# Recognition of a DUF3842 protein by a minibinder

The target was a DUF3842 family protein from Bacillota, possibly one domain of a longer chain.

Target sequence: MKVVVIDGQGGRIGKTIIEQIRKKLPLVEIIGVGANSIAASAMLKAGATACASGENAAIYNCSDADVICGALGIAFANSMYGEISPKMARAVSESGAMKLLIPMKNGGIRVLGVEEKAVLLYVEEMVGEIVRLAEQK

Starting minibinder, 66 residues: GKEEEGLAELEALRAEGVKFNPNMLKNWYAYLKEGEVSPESYKEGSPERRFLEAVLALGEEAIAQQ

The two are predicted to dock like this:
Amino acid sequence: MKVVVIDGQGGRIGKTIIEQIRKKLPLVEIIGVGANSIAASAMLKAGATACASGENAAIYNCSDADVICGALGIAFANSMYGEISPKMARAVSESGAMKLLIPMKNGGIRVLGVEEKAVLLYVEEMVGEIVRLAEQK
Amino acid sequence: GKEEEGLAELEALRAEGVKFNPNMLKNWYAYLKEGEVSPESYKEGSPERRFLEAVLALGEEAIAQQ
Repeated sequence: MKVVVIDGQGGRIGKTIIEQIRKKLPLVEIIGVGANSIAASAMLKAGATACASGENAAIYNCSDADVICGALGIAFANSMYGEISPKMARAVSESGAMKLLIPMKNGGIRVLGVEEKAVLLYVEEMVGEIVRLAEQK
Repeated sequence: GKEEEGLAELEALRAEGVKFNPNMLKNWYAYLKEGEVSPESYKEGSPERRFLEAVLALGEEAIAQQ
């Protein structure tokens, strides 16, 4: 099972996701894809198996991912002040992977019917889904 | 000793195709010591249990040298 975690800016969300995954699944393959090198570095230090940065890395790794994780904005063109390029957002949305996305309140996106929670609580739900998917193998 | 057994087990896991980031060994050791993860939560003989037991056997000092 290949998990791809995508983040931009300072990599804070991606770091948190990877840290929490590793507490439950120490050996799962995690590829961190940063929209920039700072985010990629943060995810590598958090425990990703490997990391890369940039548009082509996102396109390449999304194509064969089983699960794609990140803030909801990674699927929306020009999110994170433009760090998520249209091609990156397209690669996320067109991937055959399961998308587990945290509904952040930024970027003009509001998901109706979703309970507002602290980011860590969303991450705990996300990790629970990843564990369930890993057990099906 | 236990350190040598831990190193041998990590190499055996890699030979079996298990991938892990060696820079994370001290993080997993800390998680184990703090009770955040436990080898007993995994099936006996599973790669996860073998890995976590190997990290514990390796110990903090040997991990710092990896």

The site on the target comprised a helix bearing Arg22, Lys23 and Lys24, the following loop with Pro26, Leu27 and Glu29, and a neighboring stretch from Leu44 to Ala50. All structures and outcomes here came from computation, not experiment. Each design was made from, and compared with, the best so far, called the baseline. Substitutions always refer to the binder.

## Design 1: p.Glu48Asp

Glu48, in the binder's third helix, rested against the target's Pro26 and Leu27. Shortening it to aspartate left computed binding essentially unchanged, and the baseline stayed. Asp48 reached only Pro26, while contacts appeared elsewhere with the target's Lys23, Lys45 and Thr49.

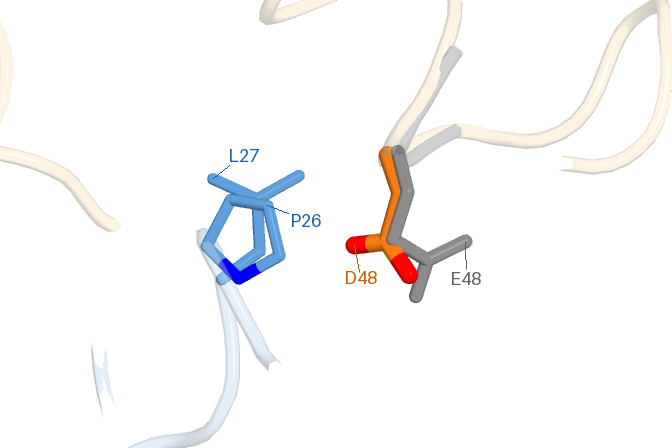
The p.Glu48Asp substitution near Pro26 and Leu27, with the old side chain gray, the new one orange and target residues blue. Here and below, any dashes link polar atoms that lie close in one sampled model; a bond that most other predictions lack is treated as absent in the text.

## Design 2: p.Asn21Trp and p.Tyr31Thr

Asn21, in a binder loop, hydrogen-bonded to the target's Ala48 backbone, and Tyr31, in the second helix, lay against the target's Lys23. The double variant was a poorer predicted binder and could not be placed reliably. Either a bulky ring replacing a small amide or the shortening at position 31 might have been responsible.

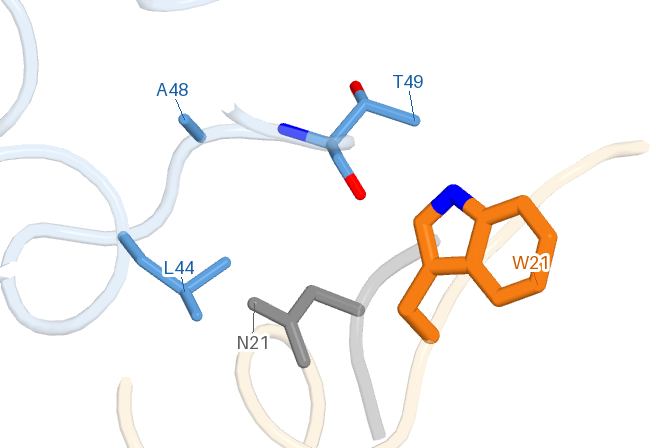
The p.Asn21Trp substitution beside the target's Leu44, Ala48 and Thr49.

## Design 3: p.Lys19Arg and p.Met24Ala

The binder's loop residue Lys19 grazed the target's Leu27, Glu29 and Thr49; Met24, in the second helix, covered the target's Ala46 and Gly47. Computed binding rose sharply, and both substitutions entered the baseline. Arg19 formed a salt bridge with Glu29 and leaned on Thr49, Ala24 only brushed Gly47, and Asn21 bonded to the target's Leu44 backbone. The salt bridge was a plausible cause, though neither substitution was tested alone.

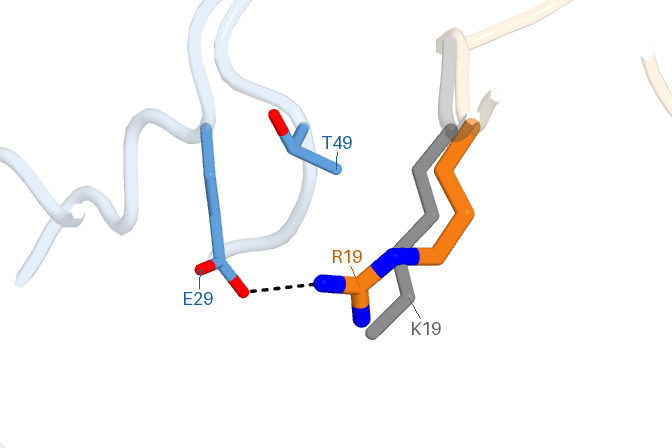
The p.Lys19Arg substitution with the target's Glu29 and Thr49.

## Design 4: p.Trp28His

Trp28, in the second helix, sat against the target's Arg22 and Pro26. The histidine variant scored above the baseline and replaced it. His28 kept the same partners, so contacts did not explain the gain; a smaller, more polar ring may have suited the surface beside the arginine.

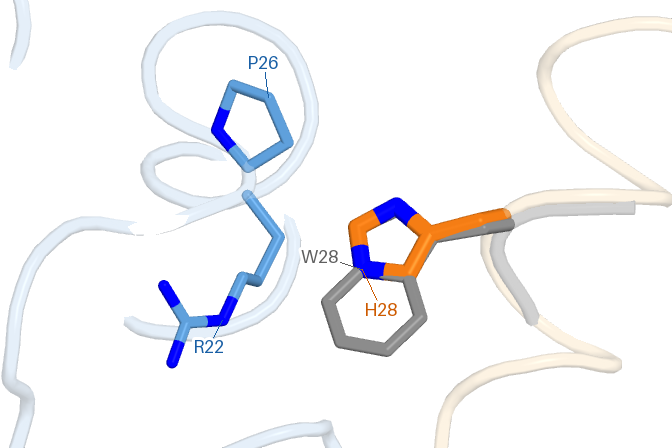
The p.Trp28His substitution with the target's Arg22 and Pro26.

## Design 5: p.Glu48Asp and p.Phe51Val

Glu48 and Phe51, about a turn apart in the third helix, both touched the target's Pro26 and Leu27. This design was a much poorer predicted binder. Asp48 kept only Pro26 and Val51 only Leu27, although Tyr42 gained a hydrogen bond to the target's Lys23 backbone. Since aspartate had been neutral in an earlier background, suspicion fell on valine, probably too short to span both residues.

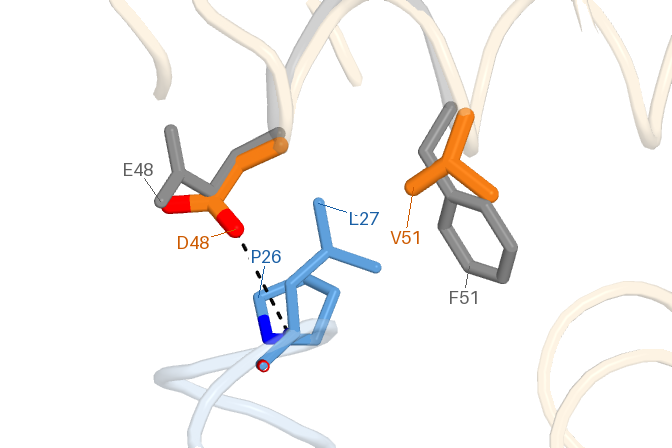
The p.Glu48Asp and p.Phe51Val substitutions near the target's Pro26 and Leu27.

## Design 6: p.Ala24Met

Ala24 made only glancing contact with the target's Gly47. With methionine restored, computed binding went up greatly, giving a new baseline. Met24 lay against the target's Arg22 and Gly47, and the binder's Asn21 and Asn23 gained hydrogen bonds to the backbone of the target's Thr49 and Leu44, respectively. The long, flexible side chain probably filled space that alanine left empty. In hindsight, Design 3 likely gained in spite of its alanine.

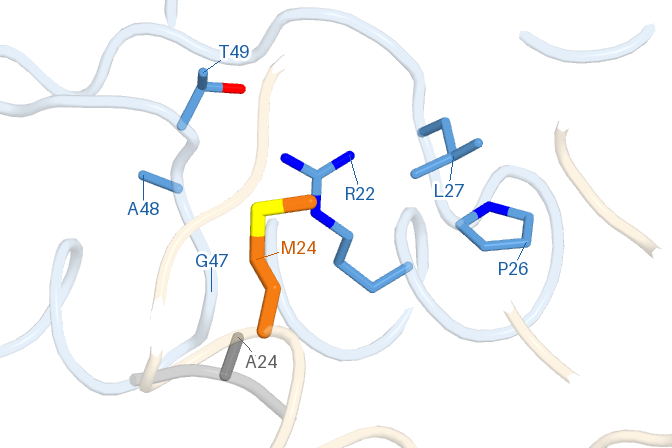
The p.Ala24Met substitution amid the target's Arg22, Pro26, Leu27, Gly47, Ala48 and Thr49.

## Design 7: p.Arg19Lys and p.Phe51Tyr

Arg19 paired with the target's Glu29 and touched Thr49, while Phe51 covered the target's Pro26 and Leu27. The variant scored far below the baseline. Lys19 lost the salt bridge despite keeping the charge, and Tyr51 touched only Leu27. The binder's Asn23 also lost its bond to the target's Leu44, and His28 its contact with Arg22. Either substitution could have contributed.

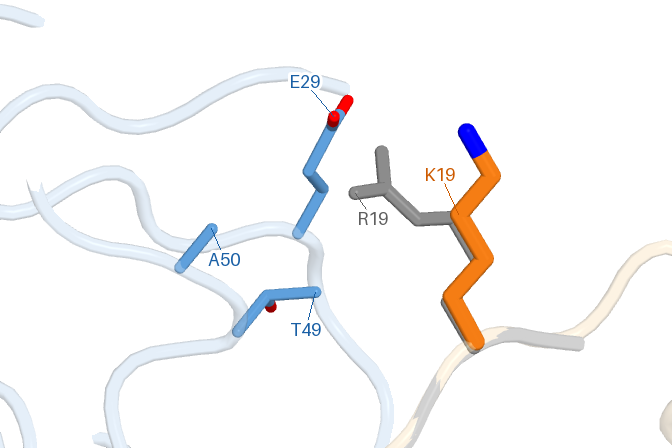
The p.Arg19Lys substitution near the target's Glu29, Thr49 and Ala50.

## Design 8: p.Tyr42Glu, p.Phe51Ile and p.Leu52Ile

The binder's loop residue Tyr42 hydrogen-bonded to the target's Lys24 backbone and, with Phe51 and Leu52 of the third helix, surrounded the target's Pro26. Computed binding fell steeply. Glu42 still touched the proline but lacked the hydrogen bond, Ile51 met only Leu27, and Ile52 hardly reached Pro26. Together they appeared to loosen the enclosure around the proline.

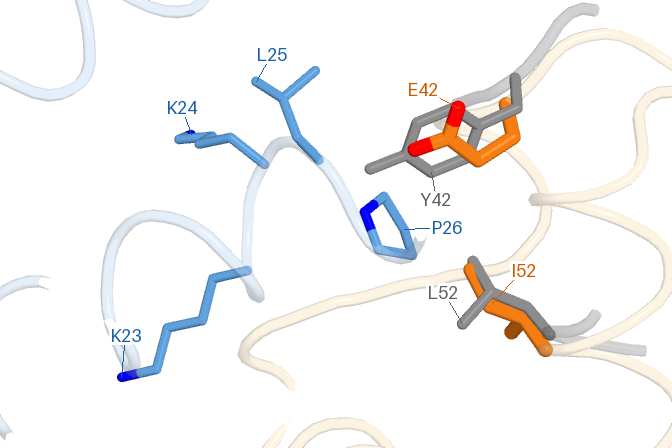
The p.Tyr42Glu and p.Leu52Ile substitutions beside the target's Lys23, Lys24, Leu25 and Pro26.

## Design 9: p.Asn23Val, p.Tyr31Phe and p.Glu36His

The binder's Asn23, in the second helix, bonded to the target's Leu44 backbone and touched Lys45. Tyr31 lay along the target's Lys23, with which the loop residue Glu36 formed a salt bridge. The result was a poorer predicted binder. Val23 and His36 stayed in contact but lost the hydrogen bond and salt bridge, respectively. Those losses probably outweighed Phe31's added contact with the target's Arg22.

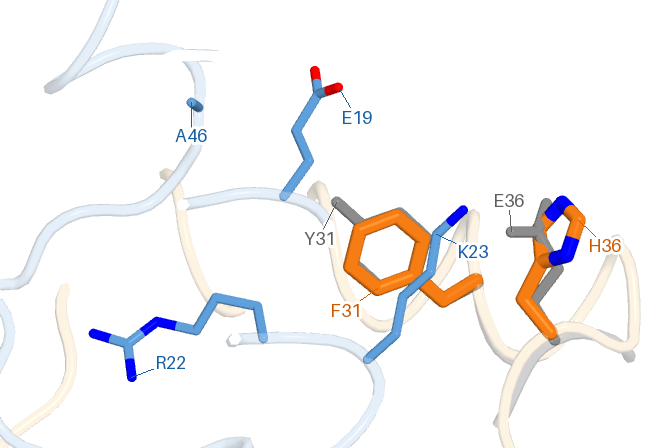
The p.Tyr31Phe and p.Glu36His substitutions near the target's Glu19, Arg22, Lys23 and Ala46.

## Design 10: p.Glu48Val

In this baseline, Glu48 touched only the target's Pro26. The valine variant scored about level and was not adopted. Val48 reached Leu27 as well, to no evident benefit, suggesting that this position depended little on charge or exact shape.

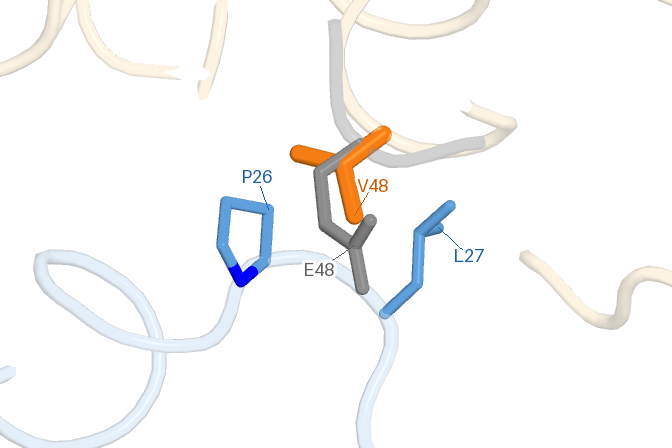
The p.Glu48Val substitution with the target's Pro26 and Leu27.

## Design 11: p.Phe51Tyr

Phe51 spanned the target's Pro26 and Leu27. Adding just a hydroxyl made a much poorer predicted binder, with no dependable binding geometry. In this background the polar group may have been hard to accommodate near nonpolar residues. Tyrosine alone could therefore have accounted for the decline in Design 7.

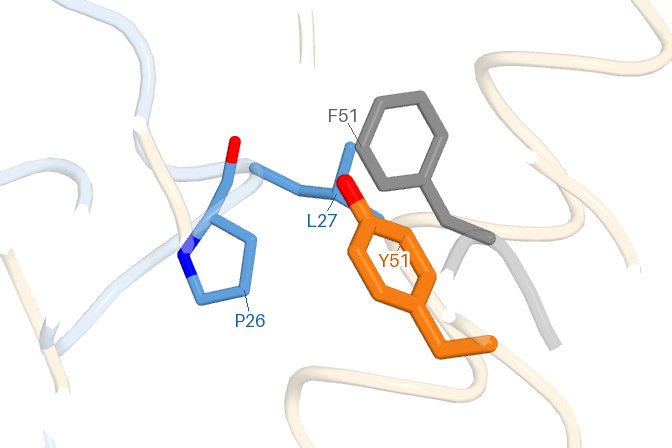
The p.Phe51Tyr variant laid onto the earlier design's pose, beside the target's Pro26 and Leu27.

## Design 12: p.Met24Pro, p.Tyr42Arg and p.Pro47Ala

Met24 touched the target's Arg22 and Gly47, Tyr42 its Lys24 backbone and Pro26, and the binder's Pro47, in the third helix, skimmed its Leu27. Computed binding went down heavily. Pro24 lost Arg22, Arg42 kept the hydrogen bond but lost Pro26, and Ala47 remained marginal. The binder's Asn23 let go of the target, and Asn21 exchanged Thr49 for Leu44. Proline may have distorted the second helix, though its share was not isolated.

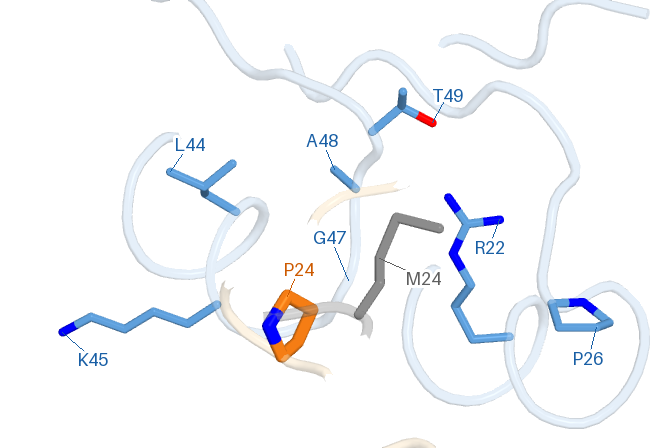
The p.Met24Pro substitution amid the target's Arg22, Pro26, Leu44, Lys45, Gly47, Ala48 and Thr49.

## Design 13: p.Phe51Gln

Phe51 presented its ring to the target's Pro26 and Leu27. With glutamine there, the design scored below the baseline. Gln51 kept only Leu27, which Glu48 now also touched. A flexible amide seemed an inadequate replacement for a flat ring against proline.

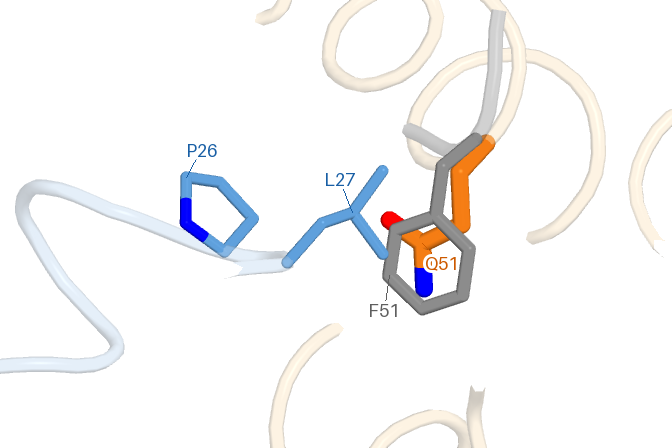
The p.Phe51Gln substitution with the target's Pro26 and Leu27.

## Design 14: p.Asn21Leu

Asn21 hydrogen-bonded to the backbone of the target's Ala48 and Thr49. The leucine variant was a far poorer predicted binder. Leu21 merely grazed that stretch, and the binder's Asn23 lost contact with the target's Lys45. Leucine resembles asparagine in size but has no side-chain hydrogen-bonding groups, so the amide was probably what mattered.

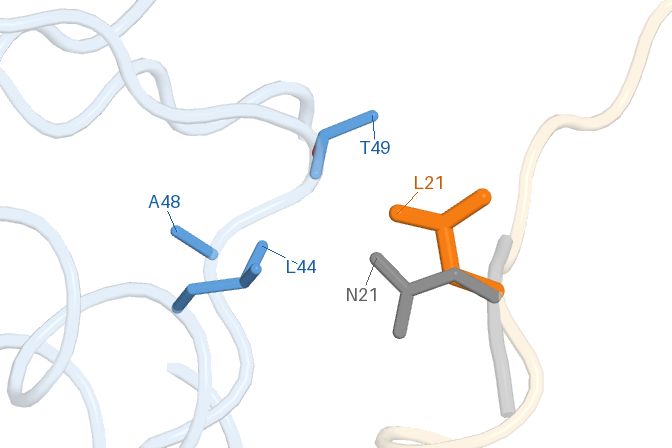
The p.Asn21Leu substitution near the target's Leu44, Ala48 and Thr49.

## Design 15: p.Tyr31Ser

Tyr31 rested on the target's Lys23. Computed binding went down with serine, which made no lasting contact with the target. Serine retained a hydroxyl but presumably lacked the reach and surface to cover the lysine's hydrocarbon chain.

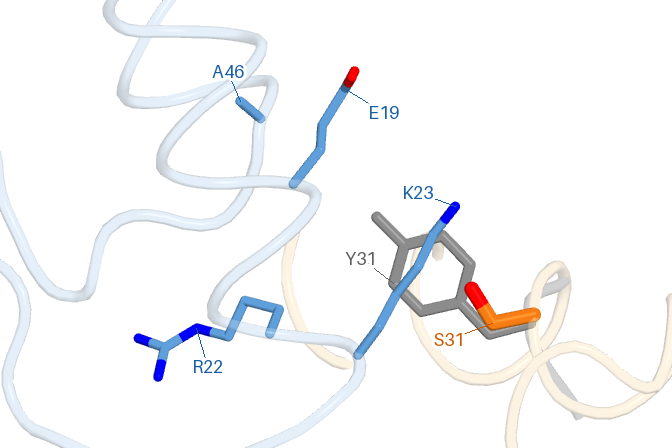
The p.Tyr31Ser substitution near the target's Glu19, Arg22, Lys23 and Ala46.

## Design 16: p.Phe20Met and p.Phe51Leu

Phe20, in a binder loop, had no persistent target contact, whereas Phe51 met the target's Pro26 and Leu27. The pair scored below the baseline. Met20 also stayed clear, and Leu51 lost Pro26, although the binder's Pro47 and Glu48 closed on Leu27. Hydrophobicity alone seemed insufficient at position 51, but an internal effect of Met20 could not be excluded.

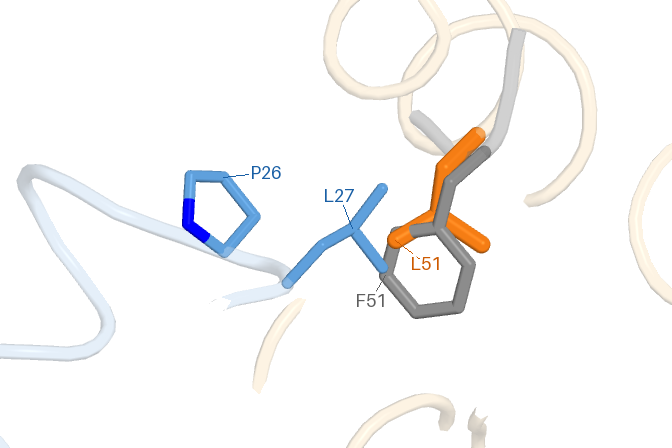
The p.Phe51Leu substitution with the target's Pro26 and Leu27.

## Design 17: p.Lys26Arg, p.Phe51Tyr and p.Gln65Arg

The binder's Lys26, in the second helix, and Gln65, in the fourth, had no regular target partners; Phe51 lay across the target's Pro26 and Leu27. This combination was a better predicted binder and became the baseline. Tyr51 now held both Pro26 and Leu27, Arg26 lightly touched the target's Lys45, and Arg65 remained out of contact. Set against Design 11, one or both arginines evidently made tyrosine acceptable, but the contacts did not show how.

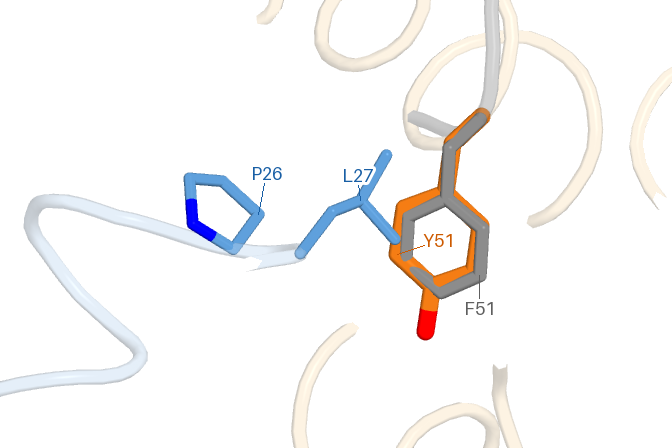
The p.Phe51Tyr substitution beside the target's Pro26 and Leu27.

## Design 18: p.Arg26Met

The binder's Arg26 only brushed the target's Lys45. Methionine sent computed binding far down and left the complex without a trustworthy arrangement. So faint a contact could not explain this. Arginine may have supported the binder's own structure or charge balance, at least with Tyr51 present.

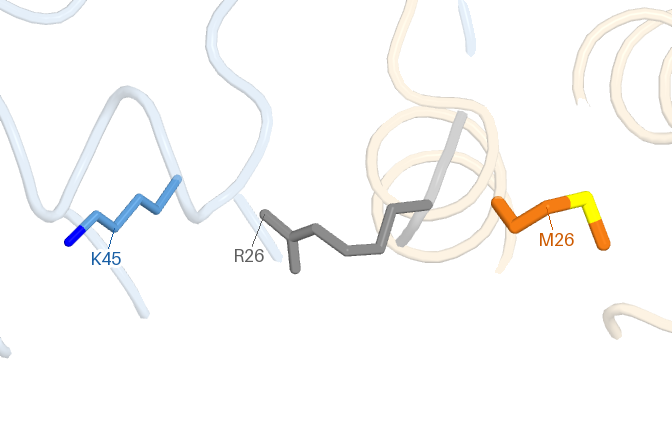
The p.Arg26Met variant laid onto the earlier design's pose, near the target's Lys45.

## Design 19: p.Val18Leu, p.Asn21Pro and p.Tyr31Leu

The binder's loop residue Val18 touched the target's Leu27, Asn21 bonded to its Ala48 and Thr49 backbone, and Tyr31 covered its Lys23. The design scored far below the baseline. Leu18 scarcely reached Leu27, Pro21 touched Thr49 without hydrogen bonding, and Leu31 retained Lys23. The binder's Asn23 lost its bond to Leu44, and Met24 shifted from the target's Gly47 toward Leu27. Losing the amide at position 21 was a likely contributor, as in Design 14.

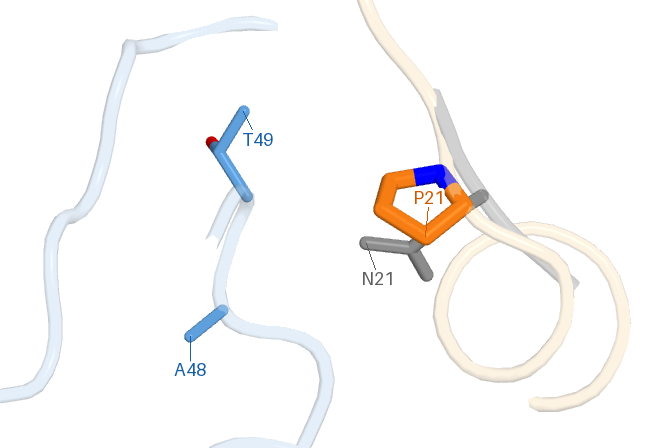
The p.Asn21Pro substitution with the target's Ala48 and Thr49.

## The final complex

Design 17 was the best overall, a far better predicted binder than the start, with a confidently modelled interface. It carried p.Lys19Arg, p.Lys26Arg, p.Trp28His, p.Phe51Tyr and p.Gln65Arg.

Final sequence: GKEEEGLAELEALRAEGVRFNPNMLRNHYAYLKEGEVSPESYKEGSPERRYLEAVLALGEEAIARQ

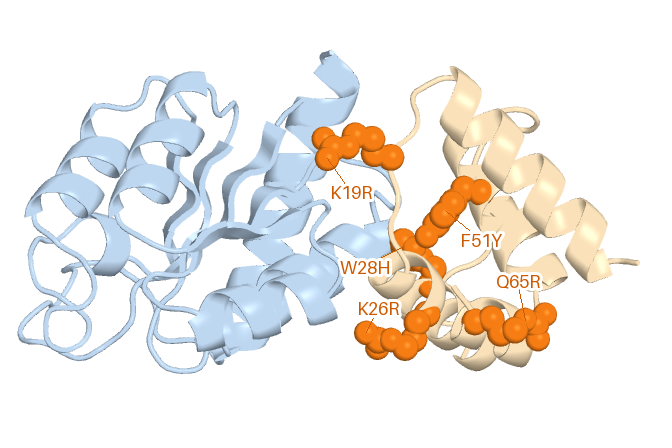
The final complex, with the target pale blue, the binder pale orange and side chains that differ from the start as orange spheres.

## What the target wanted

The predictions favored small amides facing the target's backbone from Leu44 to Thr49. The binder's Asn21 had the clearest support, with Asn23 and Asn27 also hydrogen-bonding there in the final model. Beside them, the predictions favored a long methionine at position 24 and, on less direct evidence, Arg19 opposite the target's Glu29.

Around the target's Pro26 and Leu27, they favored an aromatic ring at binder position 51 spanning both, flanked by Tyr42 and histidine rather than tryptophan at position 28. Phenylalanine served at 51 without further changes; tyrosine succeeded only alongside Arg26 and Arg65. Position 48 tolerated aspartate or valine. The target's Lys23 was met by the large Tyr31 and the acidic Glu36, the latter never tested alone.

The predictions argued against nonpolar replacements for the binder's Asn21, short side chains at positions 24 and 31, nonaromatic residues at 51, and methionine in place of Arg26, however minor that arginine's contact appeared.